Q: What surface of the target does the binder cover?

A: The target is a Flavobacterium response regulator. The binder, a three-helix miniprotein, covers a patch of strands, loops and helices where hydrophobic side chains lie among charged ones.

Q: These are the starting sequences.

Target: MKSSKKIYYLVDSLDDFSFLKGIGEDIGYQVIIFLDGKFMLRTLELQEEKPEIIILDIHMPIFNGEEIVEIIRKKESLKHIPIIMISSAYPKKLINEFNKLGVKHLFKRNNLKDFKGTLEKVLEESMKMDEVECN

Binder: HISEKEFEELLEEFKKYLERIFKRFKEKSPLSEEQLKELRKIFKARYEQFKKILKKSGDPEEAKAFLEYLN

Modelled complex:
């Protein structure tokens, strides 16, 4: 397993990003920070090597998190990548849309204590699936 | 096929895009010196990544559409 140990992390604020970047690096992943959703999406489309997980911070006024997830889920080469959401709040409508789009992990920004464990578990499960499916 | 001149023009347009993103972050809240250093590191990495995308693409219309999409 080489060169595919990447996490894409989309942020619109620098407040917590060093902490979350550090968590990914501590478990052996390269954390690629994106400051704009459109650039991240284009990078996902054009790069042959895909990240093992995408983390979205949904404060984006130009591009909301639901729209980003919809675009990812439409593309065959991208639709299976695990997504973790981080936000200050989740209106019920937004939670329902993320669930429909197969986003299982929604974190509130003020409660990230289980984030590292969840990240490790999701990445561990993704690696096992790749080993079984991929020859 | 992207010419040398087109490549440089696209890089300059991407720099302008990064400047707009920087301004947006700066306007949202005061940035500490540490946060500014981190932001510059991220911009440098994204600029190098964009350069790689341009070299791999080789299609100036795809690159222009990319920049237009970012706008």
């Amino acid at each position: 397993m080489k060169s595919s140990k990447k996490i894409y992390y989309l942020v619109d604020s620098l407040d917590d990003f060093s902490f979350l970047k550090g968590i990914g690096e501590d478990i052996g992943y390269q954390v690629i920070i994106f400051l704009d959703g459109k650039f991240m999406l284009r990078t996902l489309e054009l790069q042959e090597e895909k990240p093992e997980i995408i983390i979205l911070d949904i404060h984006m006024p130009i591009f909301n998190g639901e729209e980003i997830v919809e675009i990812i889920r439409k593309k065959e080469s991208l639709k299976h990548i695990p997504i973790i959401m981080i936000s200050s709040a989740y209106p019920k409508k937004l939670i329902n849309e993320f669930n429909k789009l197969g986003v299982k992990h929604l974190f509130k920004r003020n409660n990230l204590k289980d984030f590292k464990g969840t990240l490790e578990k999701v990445l561990e499960e993704s690696m096992k699936m790749d080993e079984v499916e991929c020859n | 096929h992207i010419s040398e001149k087109e490549f440089e023009e696209l890089l300059e347009e991407f720099k302008k895009y990064l400047e707009r993103i920087f301004k947006r972050f700066k306007e949202k809240s005061p940035l500490s010196e540490e946060q500014l250093k981190e932001l510059r590191k991220i911009f440098k990495a994204r600029y190098e990544q964009f350069k790689k995308i341009l070299k791999k693409s080789g299609d100036p219309e795809e690159a222009k559409a990319f920049l237009e999409y970012l706008n």

What are the comparisons based on?

A: Every structure is predicted, and every binding outcome is calculated from those structures rather than measured. Each variant is compared with the baseline, the best design so far.

Q: What does F25L do in the binder's first helix?

A: Computed binding goes down. The binder's F25 rests against the target's D12, S13, L14 and L35, and with leucine there is no reliable placement on the target. The smaller side chain probably covers this patch less well than the ring.

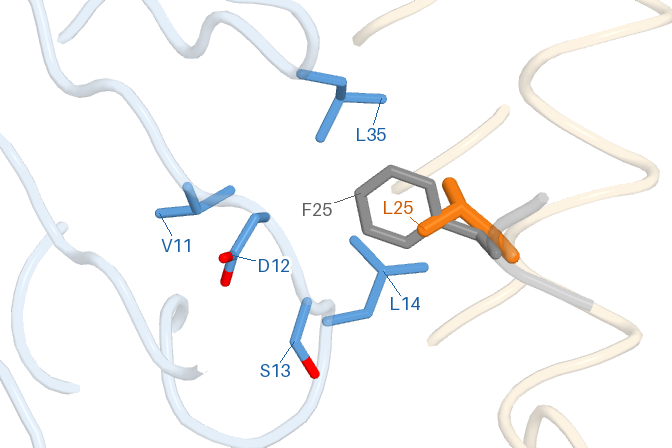
F25L near target D12, S13, L14 and L35, with the old side chain gray, the new one orange and target residues blue. Only one of the repeated predictions is pictured each time, with dashes for its possible hydrogen bonds; the text follows the consensus of the predictions, so the two can differ.

Q: And F43L, in the second helix?

A: It ranks better and becomes the baseline. Either side chain touches target L35, but the surroundings shift: binder L31 replaces Q35 against target L14, and binder L39 leaves L35. Leucine may let these hydrophobic surfaces settle together more comfortably.

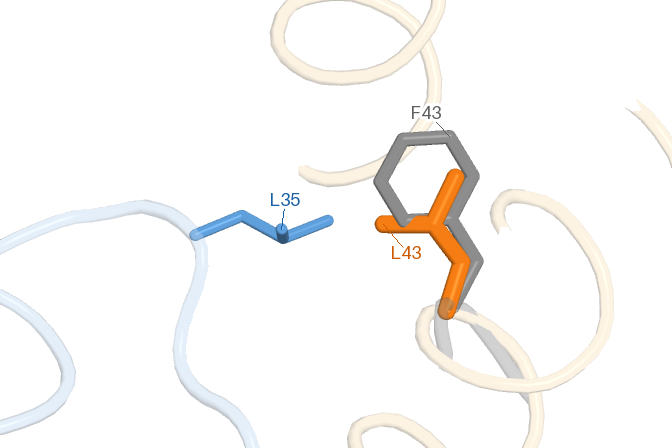
F43L beside target L35.

Q: What about Q49I in the second helix, with A63G and F66M in the third?

A: The combination scores below the baseline. I49 meets target F39, which glutamine only grazes, but M66 lacks the ring's contact with target L46, and binder R24 loses its salt bridge to target D36. Position 63 makes no lasting contact, though glycine can destabilize a helix. No single mutation can be blamed.

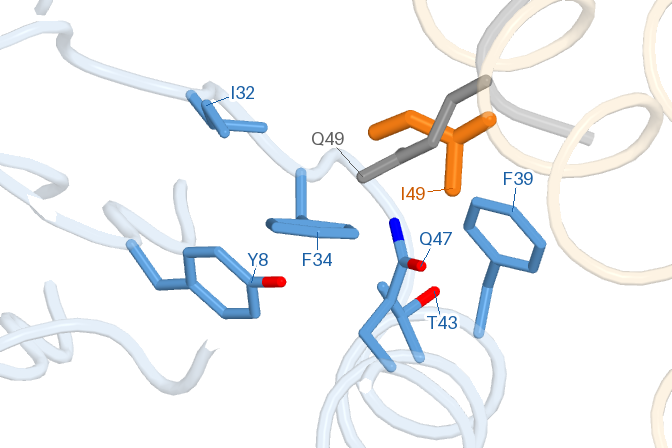
Q49I with target F34, F39, T43 and Q47.

Q: How does K28R in the first helix fare with L39E and L43I in the second?

A: Computed binding falls sharply, and the binder has no dependable pose. In the baseline, K28 hydrogen-bonds to the backbone of target D12, while L39 and L43 touch target L14 and L35. A charge at the hydrophobic position 39 is a plausible cause, but is not tested alone.

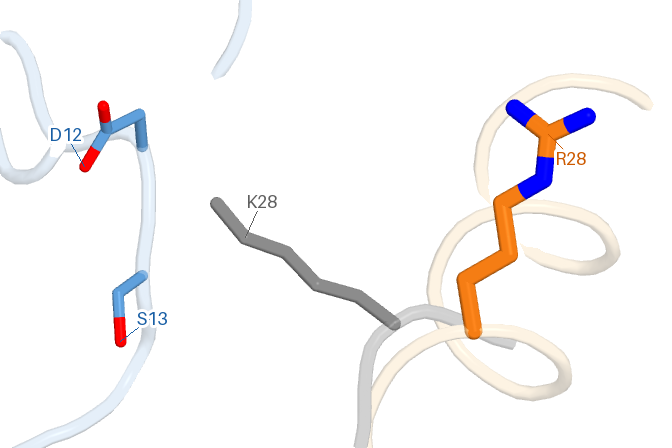
K28R near target D12 and S13, overlaid on the baseline pose.

Q: Take F7L, R46N and A65S, one in each helix.

A: The calculation favors them, and all three carry forward. N46 keeps arginine's hydrogen bond to the backbone of target I33 and its contact with F39, but leaves F34. Binder Q49 now lies against F34, and binder F50 against F39, perhaps because asparagine leaves more room. Positions 7 and 65 have no steady target contact, but the credit belongs to the set.

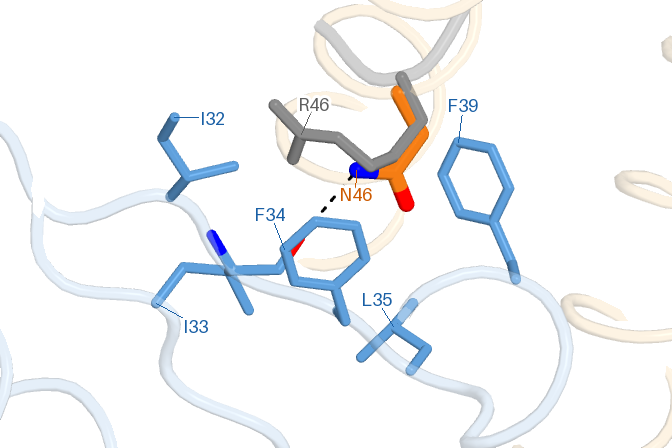
R46N with target I33, F34 and F39.

Q: What happens with L39A in the second helix?

A: It is a poorer predicted binder. Alanine still touches target L14, but presumably fills the space less well. Binder R24 also loses its hydrogen bond to the backbone of target L35.

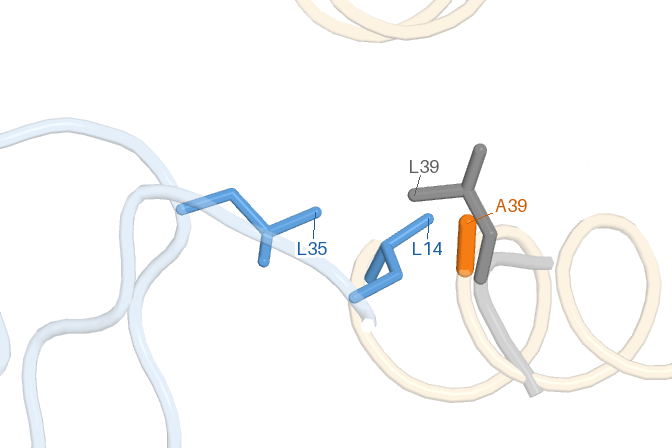
L39A beside target L14 and L35.

Q: And K56H, late in the second helix?

A: Computed binding holds level, so the baseline stays. Neither lysine nor histidine keeps a contact with the target here.

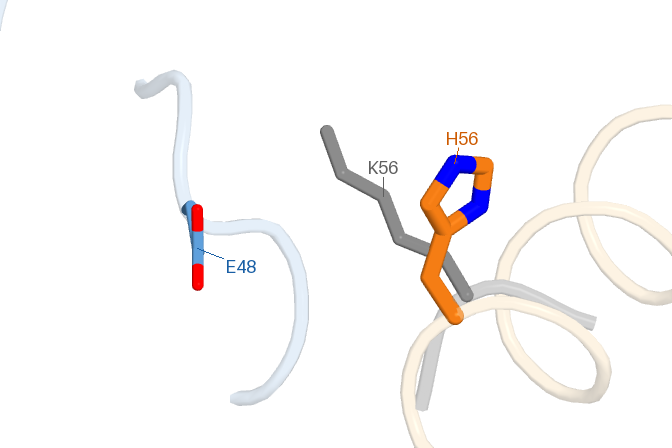
K56H near target E48.

Q: Does P60V, in the third helix, change anything?

A: It ranks about the same and is not kept. Both proline and valine sit away from the interface.

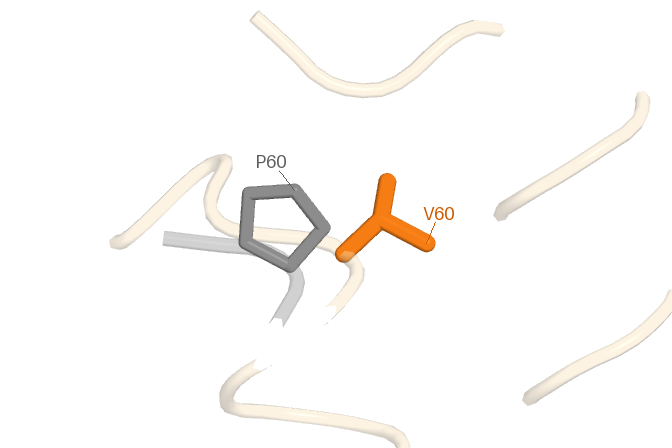
P60V, with no target residue close enough to draw.

Q: What of Y69Q, further along that helix?

A: It scores on a par with the baseline, so tyrosine remains. The ring lies against target K38 and R42; glutamine gives up K38 but hydrogen-bonds to R42, apparently an even trade.

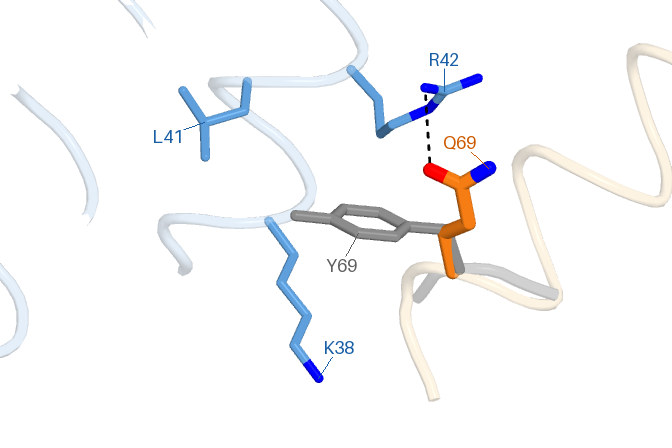
Y69Q with target K38, L41 and R42.

Q: How does F14R do in the first helix?

A: The calculation strongly disfavors it. Arginine still touches target F39 and adds a salt bridge to D36, while binder Q49 and I53 also reach F39. However, binder R24 loses its bonds to D36 and the L35 backbone, and N46 loses its bond to the I33 backbone. The new charge seems to compete with R24 and disturb the fit.

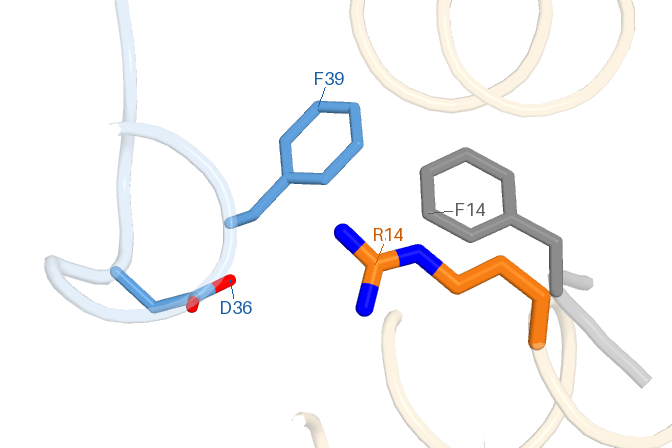
F14R beside target D36 and F39.

Q: What about R24Q, I42N and L70A, spread across the three helices?

A: The variant ranks far worse, with no trustworthy docking. Glutamine lacks the charge that pairs R24 with target D36. Asparagine is polar where I42 meets target F17, I33 and L35, and alanine shortens the side chain lying on target K38 and F39. Any of these could contribute.

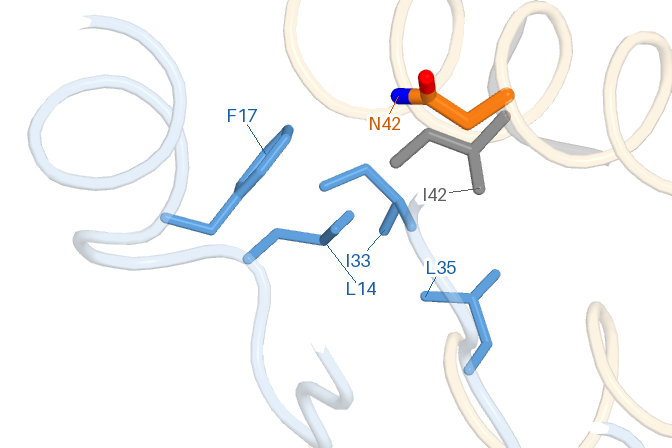
I42N near target F17, I33 and L35, overlaid on the baseline pose.

Q: And I21N in the first helix, with F66Y and Y69W in the third?

A: Predicted binding drops steeply. N21 only brushes target L35 and D36, where isoleucine sits snugly, and Y66 loses target L46. W69 leaves target R42, although its backbone hydrogen-bonds to K38. Binder Q49 moves from target F34 to F39, and R24's salt bridge disappears. Lost hydrophobic cover may matter, but the effects cannot be separated.

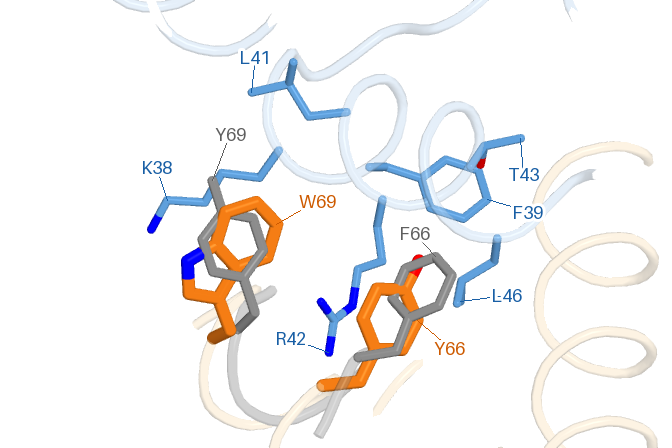
F66Y and Y69W with target K38, F39, R42 and L46.

Q: What does reversing a second-helix charge with K56E do?

A: Computed binding is essentially unchanged, and lysine stays. Glutamate merely skims target Q47, so charge seems to matter little at this edge.

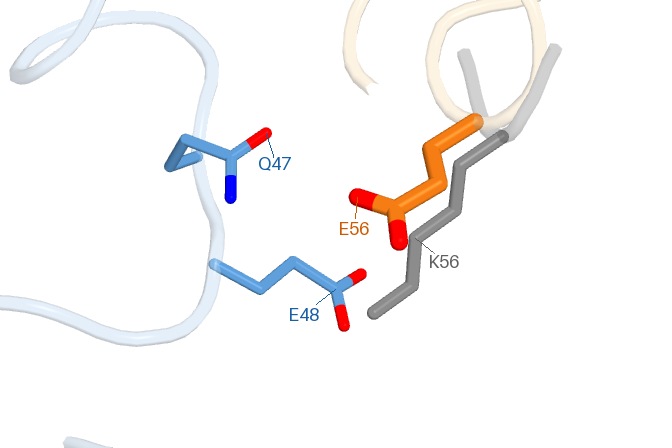
K56E near target Q47 and E48.

Q: How about F25D, Q35S and Y69D, one per helix?

A: They score far below the baseline, and no convincing complex emerges. The original residues touch the target's D12–L14 loop and L35, L14, and K38 and R42, respectively. Swapping F25's ring for an acid beside target D12 is a likely cause, given the F25L result, though the other mutations may contribute.

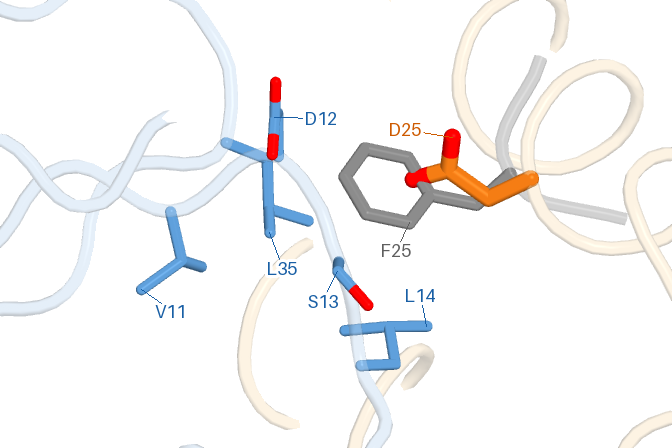
F25D with target D12, S13, L14 and L35.

Q: What comes of Q49M in the second helix?

A: Its rank hardly moves, and it is not adopted. Glutamine touches target F34, while methionine also reaches I32, F39 and T43. Wider contact brings no predicted gain here.

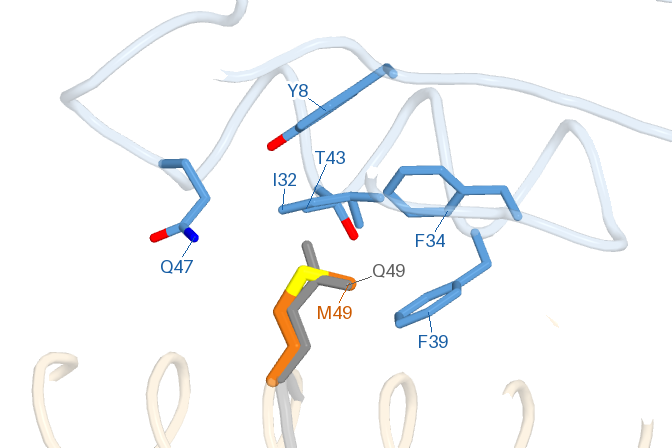
Q49M with target I32, F34, F39 and T43.

Q: And L39W, in the same helix?

A: It is a much poorer predicted binder, with no reliable pose. Tryptophan is probably too bulky for leucine's place against target L14. Since alanine also ranks worse, the site appears to prefer a medium size.

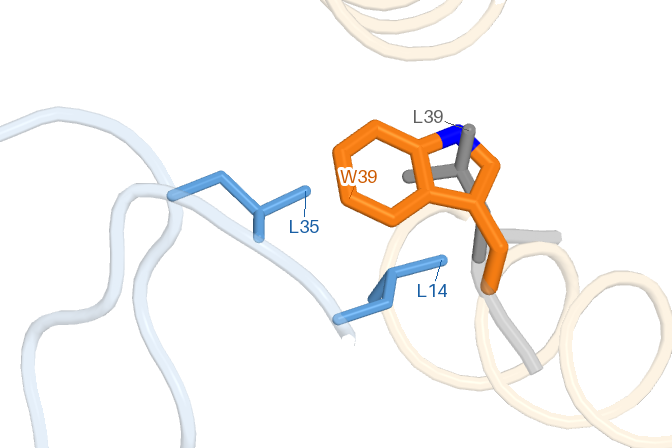
L39W beside target L14 and L35.

Q: What does Q49I do by itself in that helix?

A: Computed binding goes up, and it joins the baseline. Isoleucine trades glutamine's contact with target F34 for F39. Binder K56 gains a salt bridge to target E48, while R24 loses its bond to the L35 backbone. Methionine reaches F39 too, so isoleucine's compact, branched shape may be the difference. The earlier combined loss may stem from A63G or F66M, although the baseline differs.

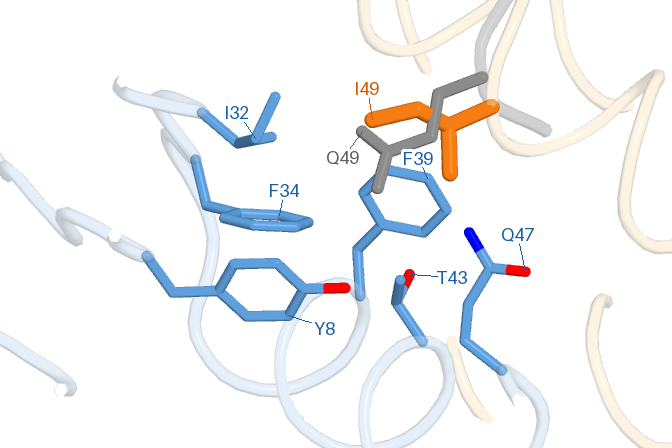
Q49I with target F34, F39 and T43.

Q: Which design is best overall?

A: The one carrying F7L, F43L, R46N, Q49I and A65S. Its predicted binding is far better than the starting design's, and its interface is modelled with confidence.

Final sequence: HISEKELEELLEEFKKYLERIFKRFKEKSPLSEEQLKELRKILKANYEIFKKILKKSGDPEEAKSFLEYLN

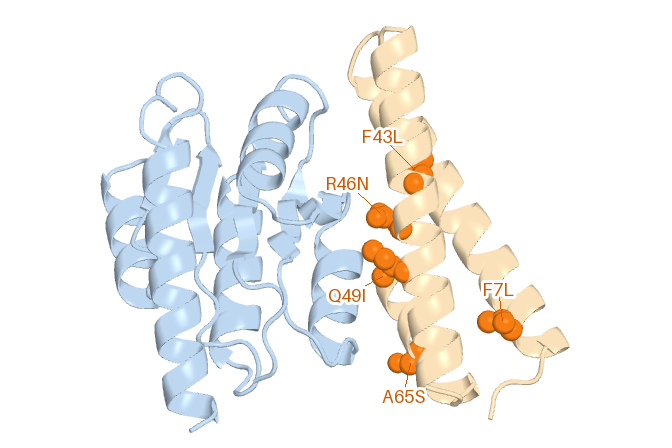
The final complex, with the target pale blue, the binder pale orange and the mutated side chains as orange spheres.

Q: What does this target want from a binder?

A: The predictions favor hydrophobic cover over two areas. Around target L14, F17 and L35, they favor the binder's aromatic F25 and medium-sized L39 and L43, supported by I21, L31 and I42. Around target F39, they favor F14 and I49, alongside F50, F66 and L70. Those supporting residues are inferred from contacts or combined mutations.

Polar binder residues complete the modelled interface: Y17 and R24 engage target D36, while K28 and N46 bond to the target backbone at D12 and I33. Positions 56, 60 and 69 tolerate the single substitutions tried.

The calculations argue against shrinking F25, making position 39 much smaller or larger, and putting charge into hydrophobic contacts, even when that creates a salt bridge, as with F14R.